Interface mutations in a minibinder against a putative nickel-responsive regulator

A methionine on a strand of the target, a putative nickel-responsive regulator, marks the binding site: it offers the binder both a nonpolar surface and a backbone hydrogen bond. The surrounding strands are rich in valine, leucine, isoleucine and threonine, and the starting design, a helical minibinder of 87 residues, lies across them. All structures and binding effects described here come from computation, and none has been measured.

Target sequence: MKIIRFGVSVPEELLEKFDQIIAEKGYVNRSEAIRDLMRDFIVRHEWEAGDKEVAGTITMLYNHDEADVVKELLDLQHDYLNEIISSIHVHMDEHNCLEVVIVKGKAKRIKEIADRLLSLKGVKHGKLVMTGTGKELV

Starting binder sequence: MSKSEIVAEILEILAEDPEKNSGVLSVIAELVVEFIDDEERAKRVVREVLEKMIEQGLVKLSEEKLELLYNLVDQRVEYLLRKKRAQ

Each round mutates the parent, meaning the best design so far, and is compared with it. All mutations are in the binder.

Round 1 tests Ile28Lys/Phe35Asp/Glu48Lys. In the parent, Ile28 rests on target Val100, Phe35 on target Leu61, Met92 and Lys124, and Glu48 on target Val90. With these mutations, the binder likely ranks far below the parent. No reliable bound arrangement emerges. Placing charges on nonpolar surface is a plausible cause, although this round cannot separate the mutations.

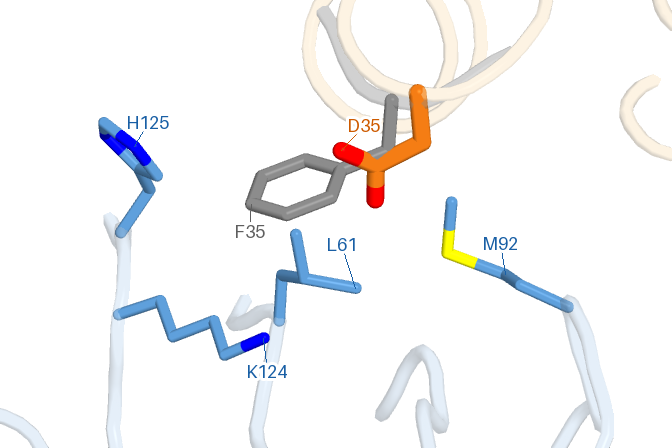
Phe35Asp, with the variant laid onto the parent's pose, showing the old side chain in gray, the new one in orange, and target Leu61, Met92, Lys124 and His125 in blue. These views use one predicted model apiece and draw its polar contacts as dashes; some don't hold up in repeat predictions, and the text doesn't count them.

Round 2 tests Met1Glu/Phe35Leu/Gln56Trp. Met1 grazes target Lys104, Phe35 covers target Leu61 and Met92, and Gln56 hydrogen-bonds to target Ser86 and the Ser87 backbone. Carrying these mutations, the binder forms a predicted interaction about as strong as that of the parent, which is retained. Glu1 makes a salt bridge with Lys104, Leu35 still covers Leu61 and Met92, and Trp56 leans on Ser86 without the hydrogen bonds. Gains and losses may cancel.

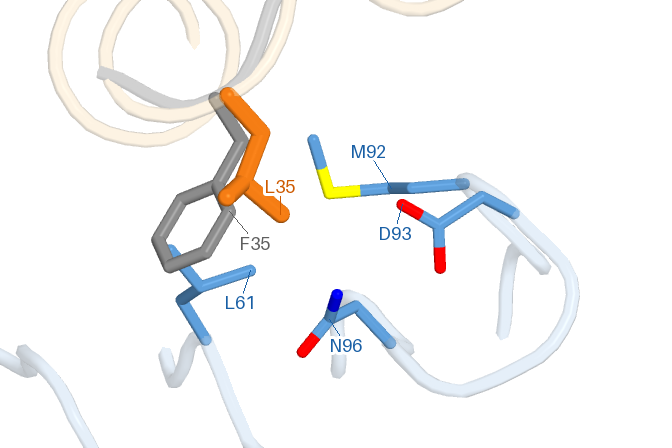
Phe35Leu beside target Leu61, Met92, Asp93 and Asn96, with the parent laid onto the new pose.

Round 3 tests Val7Leu, at a first-helix position with no persistent target contact. If this mutation were made, binding would be expected to change little. Leu7 reaches target Ile102, but the contact apparently adds too little to matter, and the parent stays.

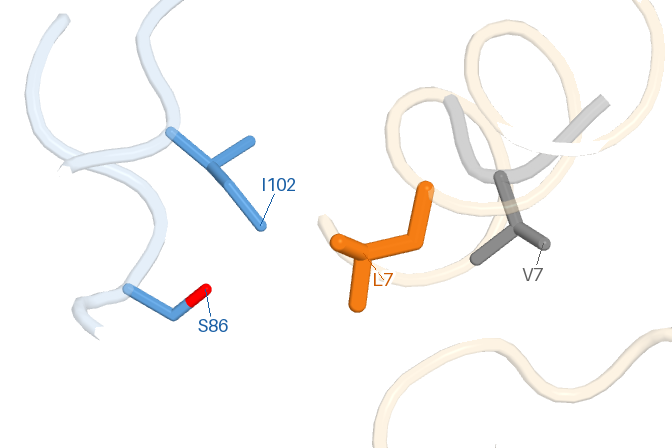
Val7Leu near target Ser86 and Ile102, with the parent laid onto the new pose.

Round 4 tests Ile28Lys alone, replacing the second-helix residue that sits on target Val100. With lysine in place, the modelled binder underperforms the parent by a wide margin. It again cannot be placed reliably on the target, probably because burying a charge against valine is costly. This mutation is enough to produce a loss like that of round 1.

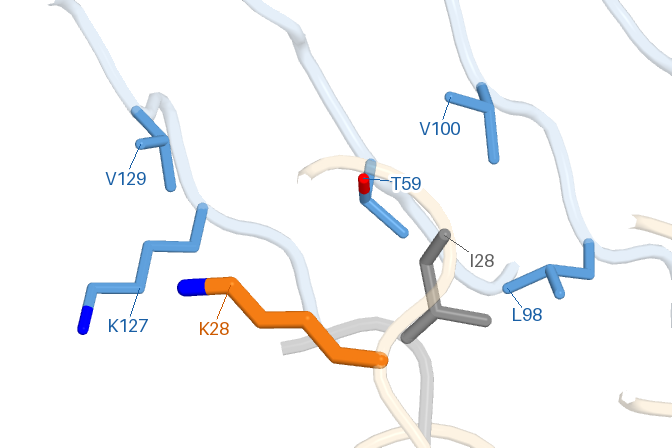
Ile28Lys among target Thr59, Leu98, Val100, Lys127 and Val129, with the variant laid onto the parent's pose.

Round 5 tests Ile6Met/Glu34Leu/Phe35Tyr. Ile6 touches target Ile85 and Lys104, Glu34 hydrogen-bonds to target His125, and Phe35 lies on target Leu61 and Met92. The combination leaves predicted binding about as it is and is not kept. Tyr35 adds a hydrogen bond to target Asn96, perhaps offset as Met6 loses Ile85 and Leu34 meets His125 without a hydrogen bond.

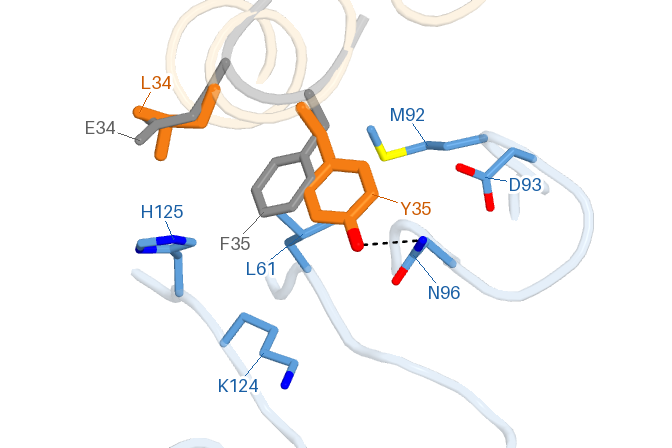
Phe35Tyr and Glu34Leu with target Leu61, Met92, Asn96 and His125.

Round 6 tests Ser22Met/Leu31Gln/Glu34Leu. Ser22 brushes target Val129, Leu31 lies against target Thr59 and His125, and Glu34 bonds to that histidine. The variant likely ranks alongside the parent, which stays. Met22 makes no lasting contact, while Gln31 supplies a hydrogen bond to His125 that may replace the one lost from Glu34.

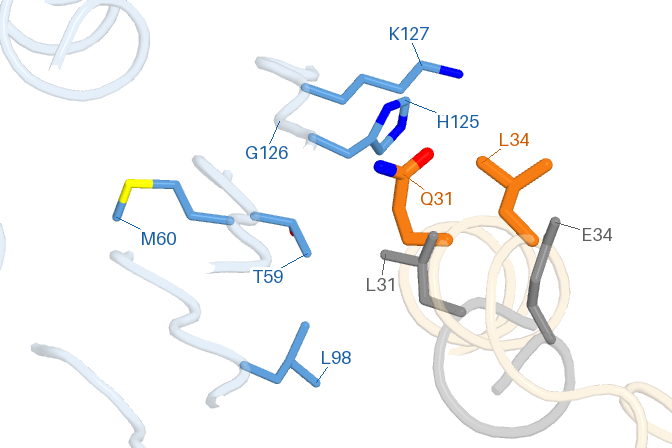
Leu31Gln and Glu34Leu with target Thr59, Leu98, His125 and Lys127.

Round 7 tests Leu31Val, shortening the side chain that meets target Thr59 and His125. Carrying valine, the binder forms a stronger predicted interaction than the parent does, and it becomes the new parent. Val31 keeps both partners. Nearby, binder Glu30 gains a salt bridge with target Lys127 and binder Val32 reaches target Leu98. The compact side chain may let the second helix settle closer to the strands.

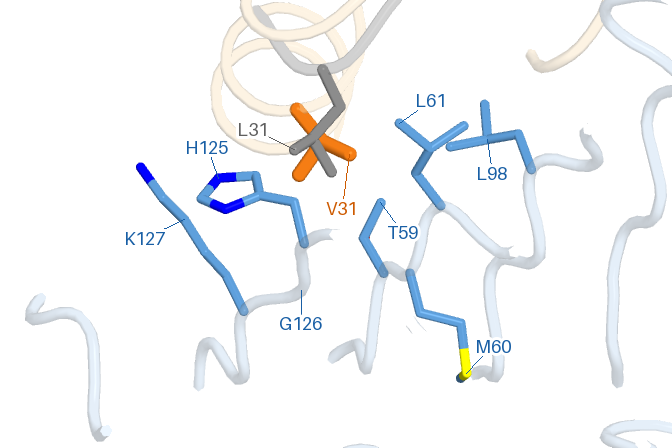
Leu31Val with target Thr59, Leu61, Leu98, His125 and Lys127.

Round 8 tests Gly23Arg, at a second-helix position without a regular target partner. If this mutation were made, binding would be expected to suffer. Arg23 forms a salt bridge with target Asp40, but binder Lys3, Val7 and Ile10 lose contacts along the first helix. Accommodating the long side chain may shift the binder at a cost that the salt bridge does not repay.

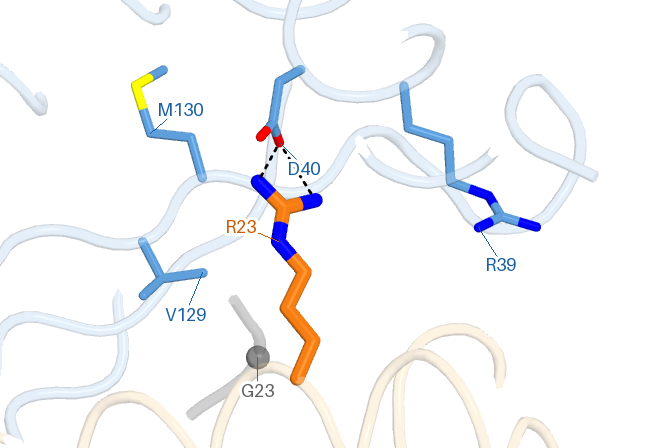
Gly23Arg near target Arg39, Asp40, Val129 and Met130, with the parent laid onto the new pose.

Round 9 tests Glu19Asp/Glu34Ala/Phe35Tyr. Glu19 has no stable contact, Glu34 touches target His125, and Phe35 now meets target Leu61, Met92 and Asn96. With these mutations in place, the modelled binder roughly matches the parent and is not kept. Tyr35 hydrogen-bonds to target Asp93 and Asn96, while Asp19 remains unengaged. Any gain may be balanced by Ala34 scarcely reaching His125 and binder Arg41 losing its salt bridge with Asp93.

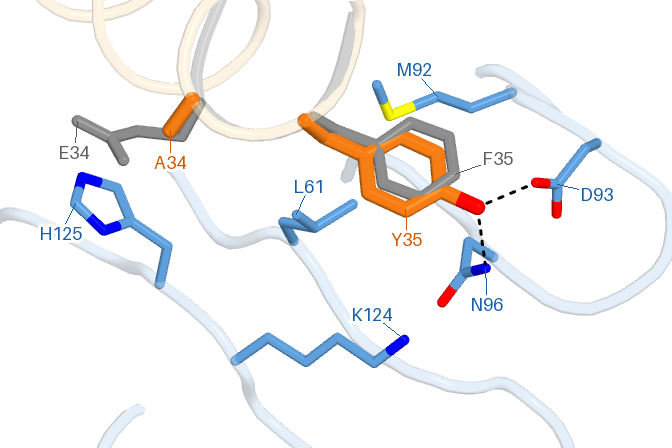
Phe35Tyr and Glu34Ala near target Met92, Asp93, Asn96 and His125, with the parent laid onto the new pose.

Round 10 tests Lys52Leu in the third helix, where the lysine lies along target Ile88 and hydrogen-bonds to the backbone of target His89. The mutation weakens predicted binding. Leu52 keeps the Ile88 contact, but its side chain cannot donate a hydrogen bond, and some first-helix contacts also disappear. The lysine's polar tip probably helps hold the binder in position.

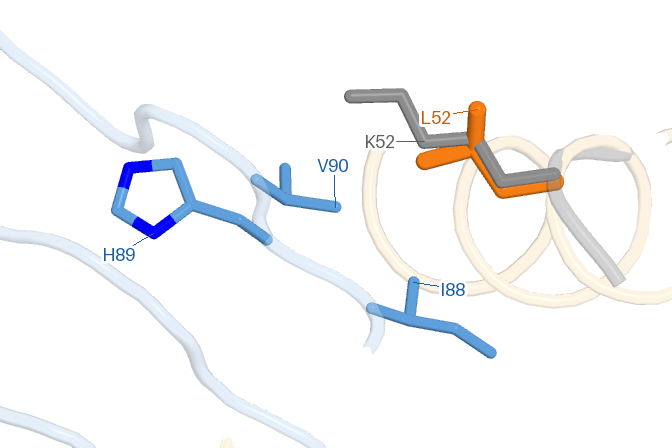
Lys52Leu beside target Ile88, His89 and Val90, with the parent laid onto the new pose.

Round 11 tests Ile13Met/Val27Gly/Phe35Tyr. Ile13 touches target Thr131, Val27 meets target Lys127 and Val129, and Phe35 covers target Leu61, Met92 and Asn96. The variant likely ranks above the parent, and it takes the parent's place. Met13 moves to target Gly134, Gly27 has little contact left, and Tyr35 hydrogen-bonds to target Asp93 and Asn96. Binder Val31 also reaches Leu61. Less bulk at position 27 may allow a closer fit, but no single mutation can be credited, and Tyr35 has already appeared in neutral combinations.

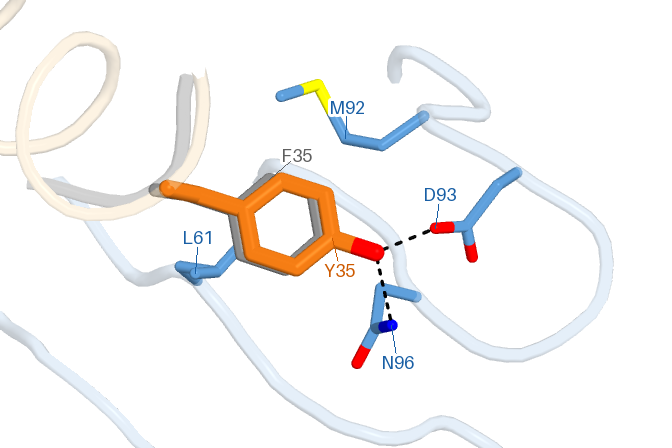
Phe35Tyr beside target Leu61, Met92, Asp93 and Asn96, with the previous parent laid onto the new pose.

Round 12 tests Val7Leu/Lys20Val/Val45Ile. In this parent, Val7 touches target Ile102 and Val45 touches target Met92, while Lys20 lies against target Arg39 and Leu137 and hydrogen-bonds to the Leu137 backbone. Carrying these mutations, the binder forms a weaker predicted interaction than the parent does. Leu7 and Ile45 keep their partners, whereas Val20 only grazes target Glu32. Position 20 is therefore the likeliest cause, although it is not isolated here.

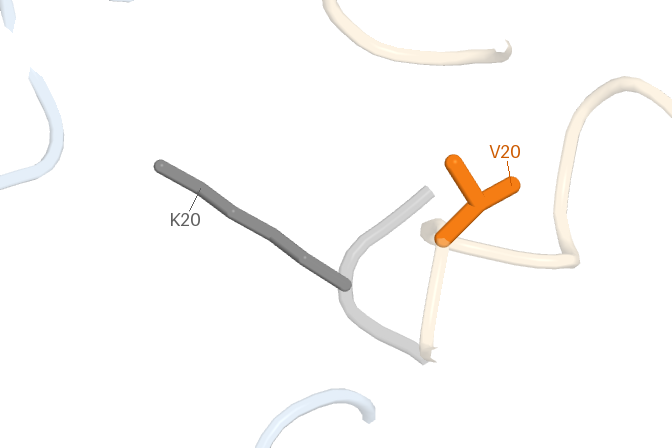
Lys20Val, with the parent laid onto the new pose and no target residue close enough to draw.

Round 13 tests Val7Leu/Leu11Val/Gly23Arg. Val7 rests on target Ile102, Leu11 has no consistent target contact, and Gly23 just reaches target Val129. If these mutations were made, binding would be predicted to weaken. Arg23 again pairs with target Asp40, Val11 stays unengaged, and both Leu7 and binder Met53 are out of contact with Ile102. The resemblance to round 8 suggests that the arginine contributes.

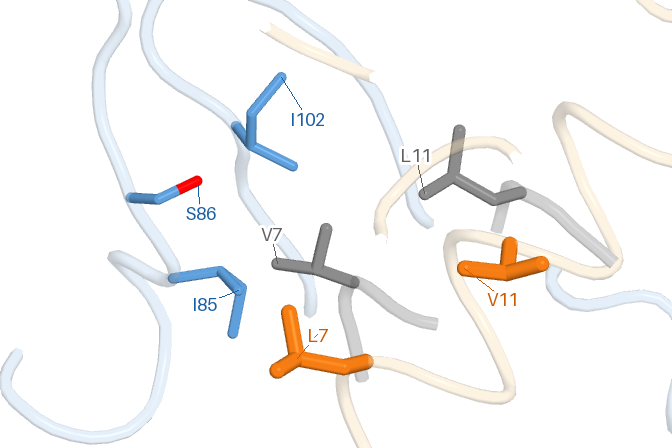
Val7Leu and Leu11Val with target Ile85, Ser86 and Ile102.

Round 14 tests Lys83Glu, reversing a fourth-helix charge that sits close to target Lys25. With glutamate in place, the modelled binder about matches the parent, which is retained. The like-charge pairing disappears, but Glu83 finds no partner. The original repulsion was probably small, perhaps because solvent screens it.

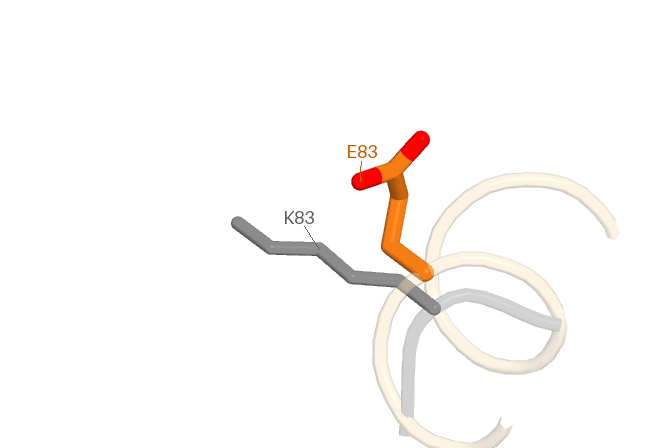
Lys83Glu, with no target residue close enough to draw.

Round 15 tests Lys20Val alone, replacing the side chain that reaches target Arg39 and Leu137. The mutation lowers computed binding strength. Val20 holds no target contact, and binder Lys3 loses its hydrogen bond to the backbone of target Ile84, as in round 12. Valine seems to lack both the reach and the polar tip needed here, which could account for that earlier result.

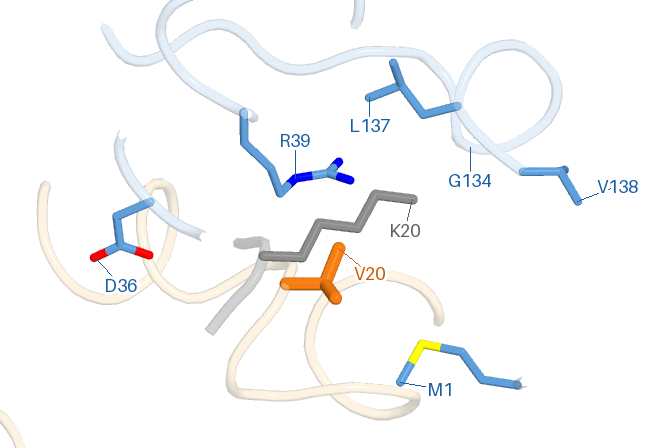
Lys20Val with target Asp36, Arg39, Gly134, Leu137 and Val138.

Round 16 tests Glu34Gln, at the residue lying against target His125. The variant likely ranks level with the parent and is not carried forward. Gln34 keeps the contact and adds a hydrogen bond to the histidine. Together with the neutral combinations containing leucine or alanine, this suggests a tolerant position.

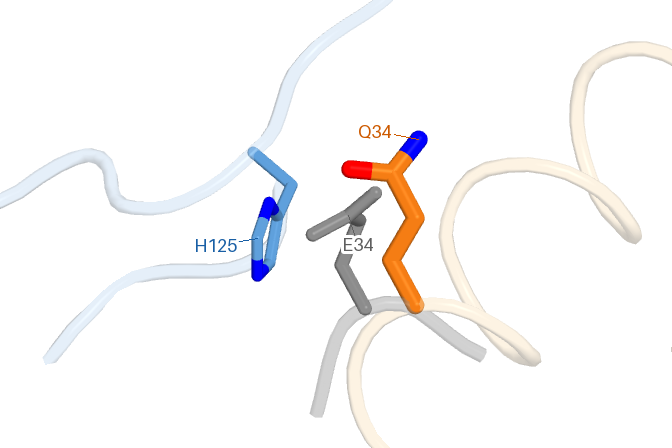
Glu34Gln beside target His125.

Round 17 tests Met53Phe, where the methionine contacts target Ile88 and Ile102. Carrying phenylalanine, the binder forms a predicted interaction comparable to that of the parent, which stays. The ring meets the same isoleucines, so either nonpolar side chain appears to serve.

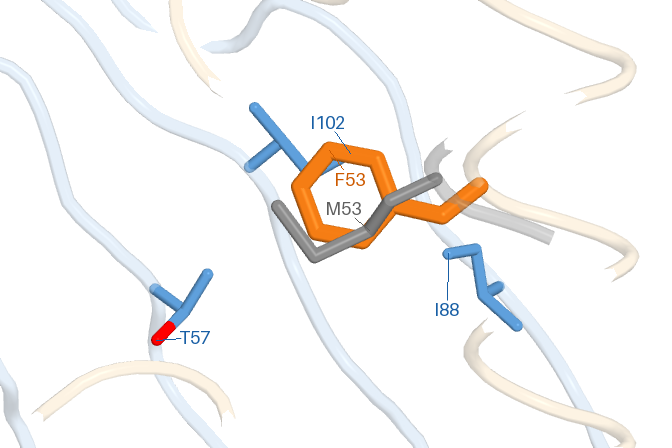
Met53Phe with target Thr57, Ile88 and Ile102.

The best design overall comes from round 11 and carries Ile13Met/Val27Gly/Leu31Val/Phe35Tyr. It is predicted to bind far better than the starting design, and its interface is modelled with confidence.

Final binder sequence: MSKSEIVAEILEMLAEDPEKNSGVLSGIAEVVVEYIDDEERAKRVVREVLEKMIEQGLVKLSEEKLELLYNLVDQRVEYLLRKKRAQ

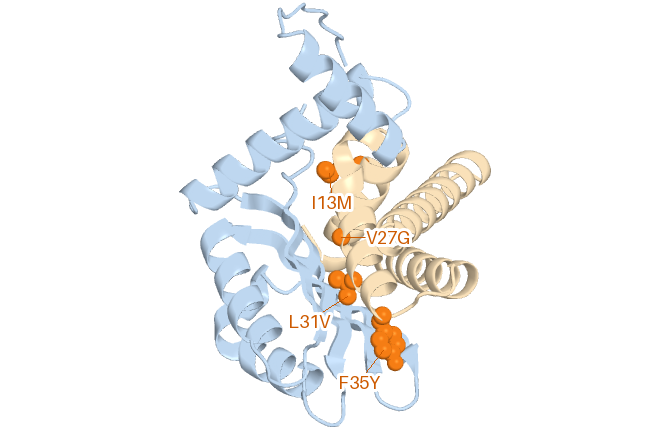
The whole final complex, with the target in pale blue, the binder in pale orange, and side chains that differ from the start as orange spheres.

The predictions favor a binder that lays a close-fitting nonpolar face on the target's strands. In the second helix, this means isoleucine at position 28 over target Val100 and a compact valine at 31 against target Thr59 and His125. Position 35 accepts a large hydrophobic side chain over target Leu61 and Met92, with tyrosine favored in company with binder Met13 and Gly27. Around this face, the predictions favor lysines at binder positions 20 and 52, which lie along the target and hydrogen-bond to its backbone. Binder positions 34 and 83 appear tolerant, and 53 takes methionine or phenylalanine. The changes to avoid are lysine at 28, arginine at 23, and shorter nonpolar replacements at 20 or 52. An added salt bridge or hydrogen bond does not by itself improve predicted binding, and it is best judged alongside what happens to the rest of the interface.